The binder covered a patch of β-sheet on a bacterial single-stranded DNA-binding protein, together with part of that protein's acidic C-terminal tail. Every structure and every effect of a substitution described here was computed, not measured.

Target sequence: MSRSLNKAQLIGNLGADPEIRSTTSGTQVATLSIATSRRWNDRQGQQQEKTEWHRVVCWDKLAEICERFLKRGDRVYVEGAIEYRQWDGQDGQKKYTTEIRARELIMLGGRDGGGEQSWSRSSSSSSSSSNAAPSGDLSEFSNESLAGEDDLPF

Starting binder, a 92-residue minibinder: QEEVVERMRRRYFSIFRLFLESNDGSISASEYRDFSRVFMLLGRRELRRLGFSAAEIREARARFRRYLSREAFARFMAENGIDVRLYRDDEQ

This is the structural model for those sequences.
């Protein structure tokens, strides 16, 4: 039986704070609502814009990253697999959702530009900042040694 | 060493290509910066998984940055059939 390829890649912004929960076995799960926007000109030359909302699910270590470091408005890169879920709703109708199970997550920071409002406070303002030292794997997500802007075109 | 740089280049092309194809070849300065950051960080994670030393990774990143210059990026994309249109963030 041949294996398959299932991959999705997104860059977008969180529309809400991550929703955090735990399974019965104690596994941490985070759910993100991520917006992406697309712009184009239609056949009449009119500029159009469409925003798509993506449900992204993060498990274990990635869920901890989401809980500790992500807030509404934050910009992220996500890579993962597309999954489809179905269940019976309260009214007996079947409900459907498309999710992306995250495999990679990169925090890109904000582009709010508007002076450093909530952006500058989002990483340190709300919760226990000194609770636990990051695990060795978590250091990849807090890395800011990416070169200065002078090394990039533009 | 050159295989490492070329592997990073291939990954970076795939990420940029998808975005450019979805947006008629246009990209803003901040969007380009975002994709470049993603690529550099993903590339570093990949090199670590492959067992490259910190010195080797640092050298590969320095060499790859040469391909991120405006001229090199535009030439690379043109060779792959994409006519890149770069614009300032305030010209949406």
């Amino acid at each position: 039986m041949s294996r398959s390829l299932n991959k999705a890649q997104l860059i977008g912004n969180l529309g809400a704070d991550p929703e955090i929960r735990s399974t019965t076995s104690g596994t941490q799960v985070a759910t993100l609502s991520i917006a992406t926007s697309r712009r184009w000109n239609d056949r009449q030359g009119q500029q159009q814009e469409k925003t798509e909302w993506h449900r992204v699910v993060c498990w274990d270590k990635l869920a901890e990253i989401c809980e500790r470091f992500l807030k509404r408005g934050d910009r992220v890169y996500v890579e993962g697999a597309i999954e489809y879920r179905q269940w019976d709703g309260q009214d007996g109708q079947k409900k459907y959702t498309t999710e992306i199970r995250a495999r990679e997550l990169i925090m890109l920071g904000g582009r709010d530009g508007g002076g450093e409002q909530s952006w500058s406070r989002s990483s340190s303002s709300s919760s226990s900042s000194s609770n636990a030292a990051p695990s060795g794997d978590l250091s990849e997500f807090s890395n800011e040694s990416l070169a200065g802007e002078d090394d990039l075109p533009f | 060493q050159e295989e490492v740089v070329e592997r990073m280049r291939r990954r970076y092309f795939s990420i940029f290509r998808l975005f450019l194809e979805s947006n008629d070849g246009s990209i803003s300065a901040s969007e380009y910066r975002d994709f470049s950051r993603v690529f550099m960080l993903l590339g570093r994670r990949e090199l670590r998984r492959l067992g490259f030393s910190a010195a080797e990774i640092r050298e590969a990143r320095a060499r790859f940055r040469r391909y991120l210059s405006r001229e090199a990026f535009a030439r690379f994309m043109a060779e792959n059939g994409i006519d890149v249109r770069l614009y300032r963030d305030d010209e949406q």

On the sheet, the target presented I11, Y77, I106 and L108 alongside the charged R75 and E104. Its tail contributed F141, L146 and the stretch from D151 to F154. Most of the binder's contacts came from its second helix. Each mutant was made from the incumbent, the best design up to that point, and compared with it.

## Mutant 1: L42I

L42I was predicted to be severely damaging. In the starting design, L42 on the binder's second helix packed against the target's Y77, E104 and I106. The mutant gave no reliable model of the complex, so its contacts could not be read. Isoleucine is as large and as hydrophobic as leucine but branches nearer the backbone, which suggests that side-chain shape mattered here.

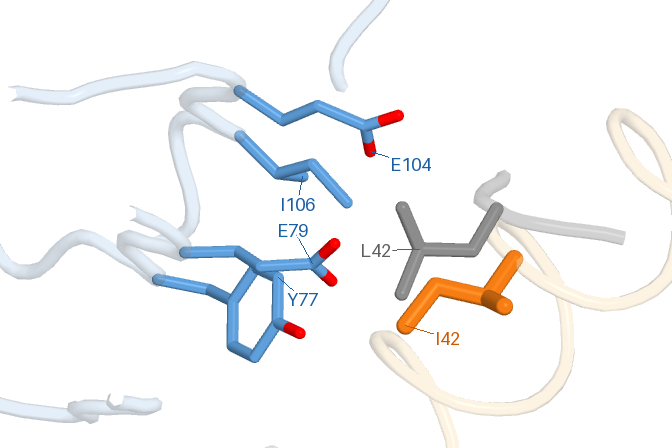
L42I near target residues Y77, E79, E104 and I106, with the old side chain in gray, the new one in orange and the target's residues in blue. Here and below, any dashes link polar atoms that lie close in one sampled model; the discussion ignores those that don't recur across predictions.

## Mutant 2: R37I

With R37I, the design ranked lower than the incumbent. R37, also on the second helix, had hydrogen-bonded to the backbone of the target's L108 and lain against L108 and L146. No trustworthy placement emerged for the mutant. An isoleucine side chain is shorter and cannot donate a hydrogen bond, so losing the link to the target's backbone was a plausible cause.

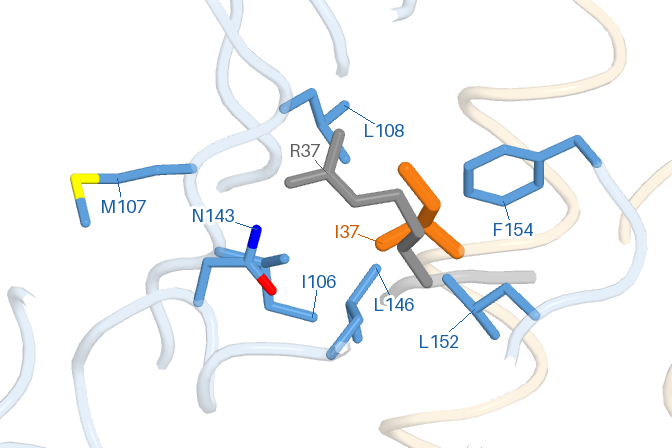
R37I with nearby target residues, including I106, M107, L108 and L146.

## Mutant 3: D34N

The D34N mutant was expected to be a much weaker binder. D34, early in the second helix, had formed a salt bridge with the target's R75 and touched L108. After the substitution, the binder could not be placed with confidence. Asparagine keeps nearly the same shape while dropping the negative charge, pointing to the charge pair as the likely loss.

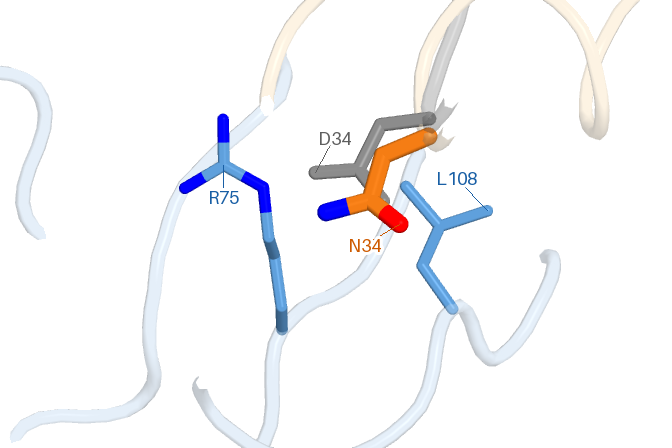
D34N beside the target's R75 and L108.

## Mutant 4: L41T

L41T was predicted to be highly advantageous. Leucine at this second-helix position had packed on the target's I106, and threonine did the same, although the binder shifted on the target. In the new arrangement, the binder's V38 also reached I106, and its R45 gained a hydrogen bond to the backbone of the target's E140. The contact at position 41 did not itself explain the gain, but a smaller side chain may have let the helix settle more comfortably on the sheet. L41T was carried forward as the new incumbent.

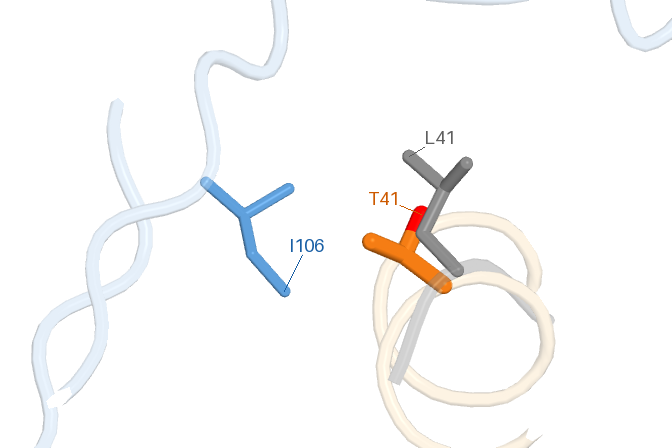
L41T next to the target's I106.

## Mutant 5: V38Y

V38Y ranked far below the new incumbent. V38 sat in the middle of the binding helix, nestled among the target's Y77, I106 and L108. The tyrosine mutant yielded no dependable pose. A large ring with a polar tip probably could not fit into a hydrophobic spot occupied by a compact valine.

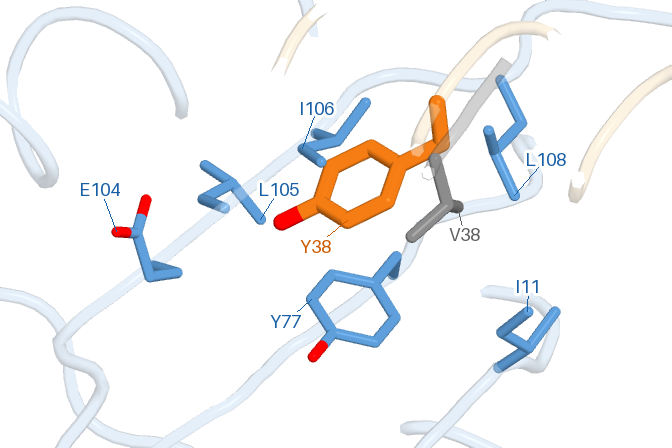
V38Y laid onto the earlier design's pose, among target residues including I11, Y77, I106 and L108.

## Mutant 6: L42F

A weaker binder was predicted for L42F. Phenylalanine kept leucine's partners on the target, Y77, E104 and I106, but the binder moved. Its R49 lost a salt bridge with the target's E104, and its L86 came away from F154. The ring seemed to have been accommodated at the expense of contacts elsewhere, consistent with a site sensitive to shape.

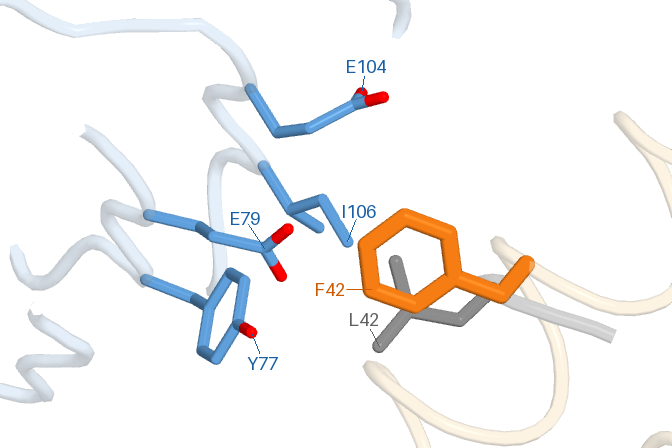
L42F with the target's Y77, E79, E104 and I106.

## Mutant 7: L42Y

The prediction for L42Y was heavily damaging. Tyrosine hydrogen-bonded to the target's E79 but gave up leucine's packing on Y77, E104 and I106, and the new polar contact apparently fell well short of compensating. Taken together, the isoleucine, phenylalanine and tyrosine mutants suggested that this site favored leucine's particular shape over either earlier branching or an aromatic ring.

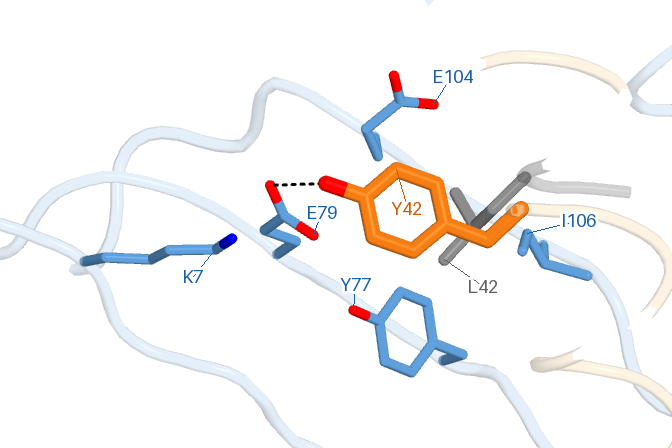
L42Y surrounded by the target's K7, Y77, E79, E104 and I106.

## Mutant 8: R45L

R45L ranked much lower than the incumbent. From farther along the second helix, R45 had made a salt bridge with the target's E104, hydrogen-bonded to the backbones of L105 and E140, and packed on F141. Leucine merely grazed E104. The binder also shifted, pulling its V38 off the target's I106 and its L42 off E104. Arginine's reach and charged tip appeared to anchor this part of the helix and support the neighboring packing.

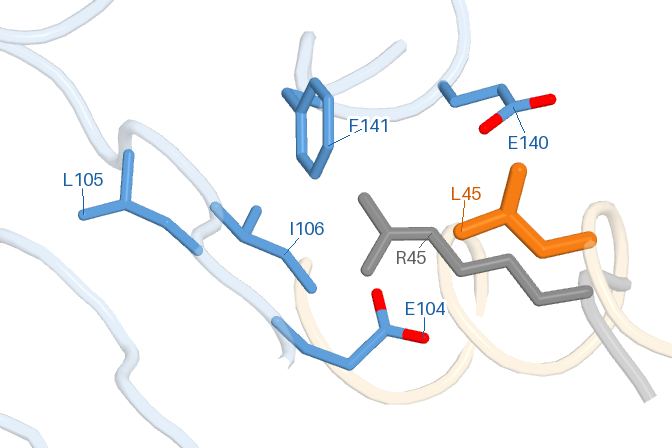
R45L near the target's E104, L105, I106, E140 and F141.

## Mutant 9: D34Y

D34Y was expected to make a far weaker binder. It removed the acid that paired with the target's R75 and put a bulky ring in the position next to L108. No convincing complex was modelled. Bulk may have contributed, but since the similarly sized asparagine had also fared badly, the missing negative charge was the simplest explanation for both mutants.

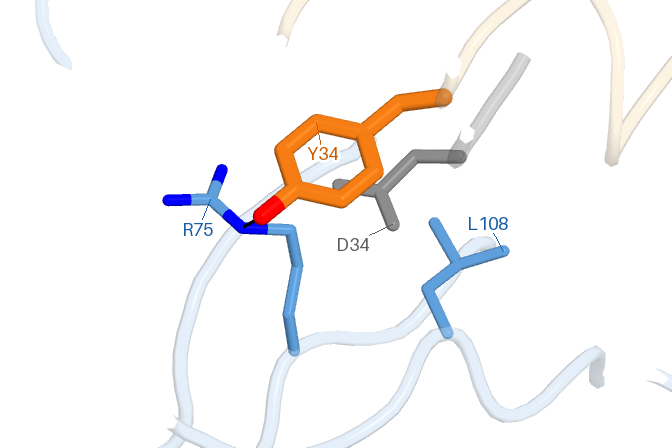
D34Y alongside the target's R75 and L108.

## Mutant 10: I27M

I27M ranked higher than the incumbent. Position 27 lay in the binder's first strand, where neither isoleucine nor methionine made a lasting contact with the target. The pose changed, and the binder's Y32 and L42 stopped packing on the target's P153 and Y77, respectively. These contacts did not account for the improvement, which may have arisen indirectly through the binder's own fold. The substitution was kept, making L41T+I27M the incumbent.

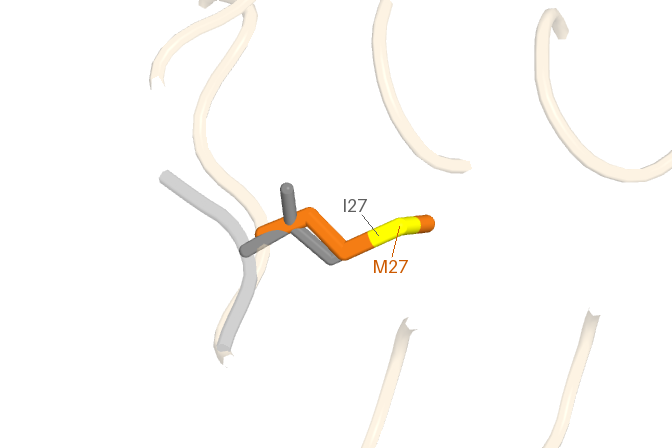
I27M, with no target residue close enough to be drawn.

## Mutant 11: S69T

S69T was predicted to be tolerated, ranking about level with the incumbent. In this binder loop, serine had brushed the target's N143, whereas threonine brushed P153. As the pose shifted, the binder's Y32 regained its packing on P153 and its I15 lost contact with Y77. A conservative change at the rim of the interface seemed only to exchange contacts, and it was not retained.

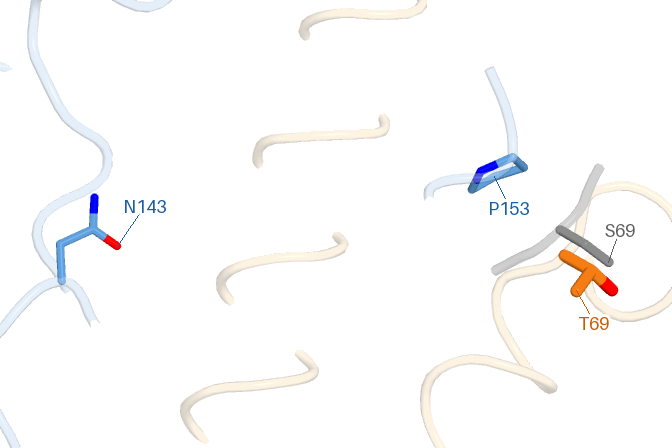
S69T near the target's N143 and P153.

## Mutant 12: E31D

The E31D mutant fell far lower in the ranking. E31, near the start of the second helix, had no persistent target contact, and aspartate made only a glancing one with the target's R75. The binder moved, and its L42 returned to Y77. Nothing in these contacts explained so large a drop. Aspartate generally suits helices less well than glutamate, so a local disturbance close to the binder's D34 was one possibility.

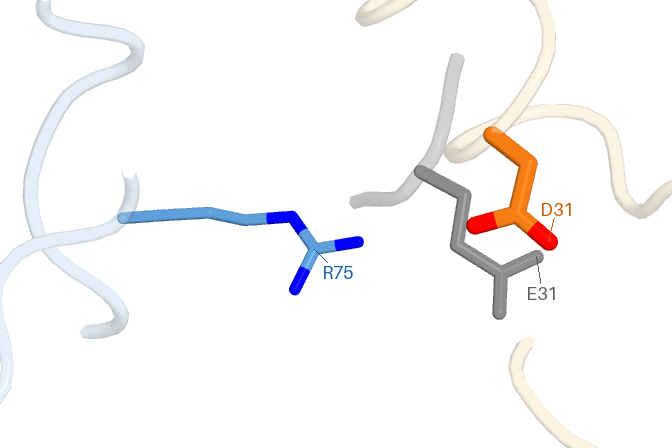
E31D beside the target's R75.

## Mutant 13: F19Y

F19Y was predicted to be damaging. This position in the binder's first helix had no regular contact with the target as either residue. The pose shifted and the binder's L42 again packed on the target's Y77, which left the decline unexplained. The added hydroxyl may have unsettled packing within the binder.

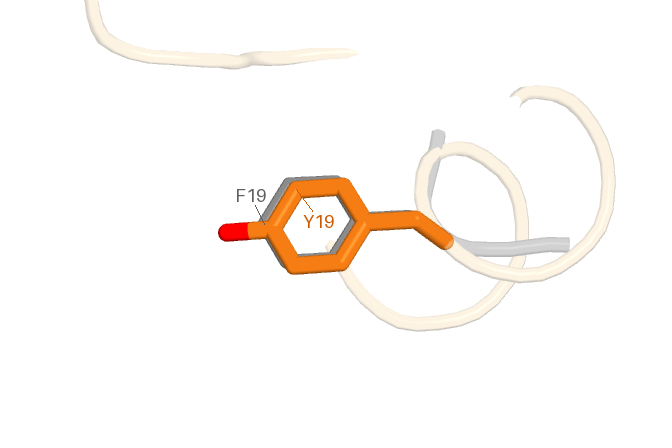
F19Y, with the old binder laid onto the new pose and no target residue near enough to be drawn.

## Mutant 14: A72P

A72P left the ranking essentially unchanged. Neither alanine nor proline at this position in the binder's fourth helix engaged the target consistently. Proline often disrupts helices, but it is more easily accepted near their beginning, which may be why it was tolerated here. The incumbent stayed in place.

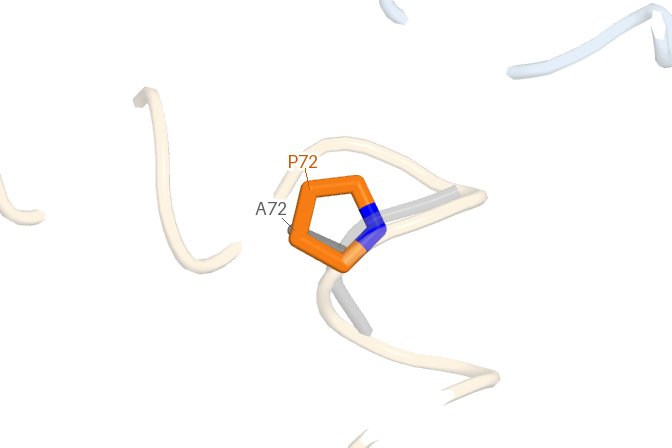
A72P, with the old binder laid onto the new pose and no target residue within drawing distance.

## Mutant 15: Y32F

Y32F was expected to bind about as well as the incumbent. Tyrosine on the second helix had only skimmed the target's F141, while phenylalanine packed against it. The binder's L42, R45 and R58 also gained contacts with the target's Y77, F154 and D150, respectively. The hydroxyl therefore looked dispensable, but the extra packing brought no predicted advantage, and the substitution was not carried forward.

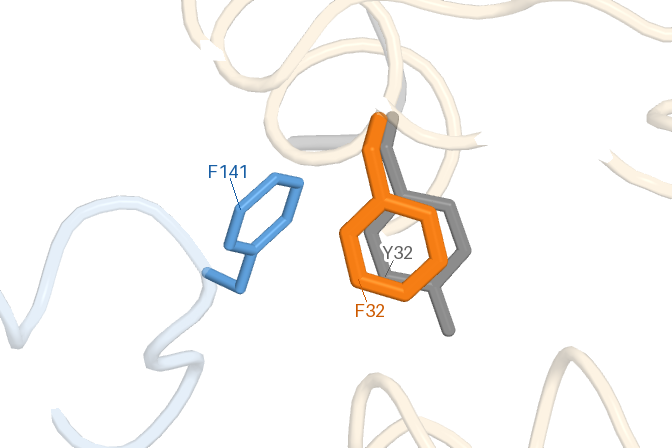
Y32F with the target's F141.

## Mutant 16: R45M

R45M was predicted to be a much weaker binder. In the incumbent, R45 still held its salt bridge with the target's E104 and its hydrogen bond to the backbone of L105. Methionine made neither and hardly reached E104. The binder shifted, its L42 gaining contact with the target's Y77 as its I15 lost it. As with leucine, a hydrophobic side chain appeared unable to replace arginine's polar interactions, even when long and flexible.

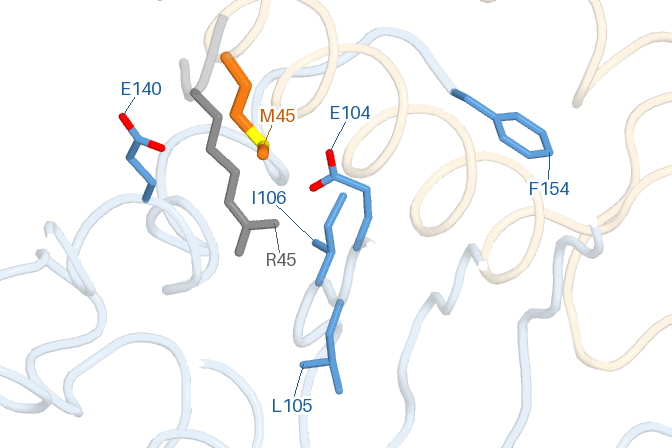
R45M among the target's E104, L105, I106, E140 and F154.

## The best design

The best design was L41T+I27M, which ranked far higher than the start and had a confidently predicted interface.

Final binder sequence: QEEVVERMRRRYFSIFRLFLESNDGSMSASEYRDFSRVFMTLGRRELRRLGFSAAEIREARARFRRYLSREAFARFMAENGIDVRLYRDDEQ

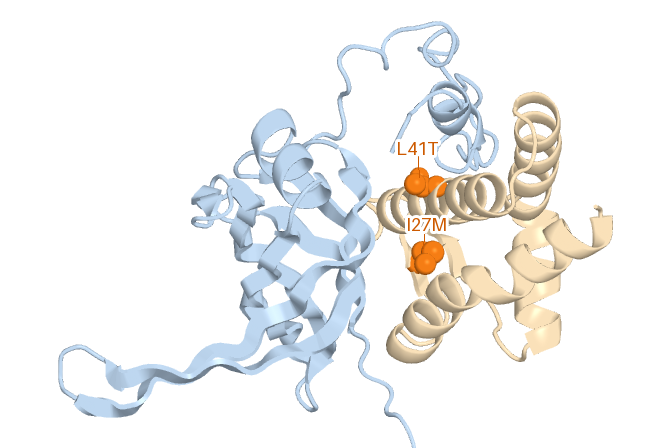
The whole final complex, with the target in pale blue, the binder in pale orange and the side chains that differ from the start as orange spheres.

## What the target wanted

The predictions favored a helix lying across the target's Y77, I106 and L108, held by complementary charges on either side. On the binder, that meant an acid at position 34 facing the target's R75, and arginine at 45 reaching E104 and the backbone of L105. Arginine was also preferred to isoleucine at 37. In the final model, it bonded to the backbone of the target's L108 and formed a salt bridge with E149.

Between the charges, the predictions favored modest side chains that fitted closely: valine at 38, threonine in place of leucine at 41, and leucine at 42. The binder's R44, R48, R61 and R65 engaged the acidic tail through backbone hydrogen bonds or salt bridges, though none was tested by substitution. Outside the direct contacts, methionine at 27, glutamate at 31 and phenylalanine at 19 were preferred for reasons the contacts did not reveal, while positions 32, 69 and 72 tolerated the changes tried.

The changes to avoid, according to the predictions, were removing the charge at 34, 37 or 45, placing an aromatic ring at 38 or 42, and treating isoleucine as interchangeable with leucine at 42.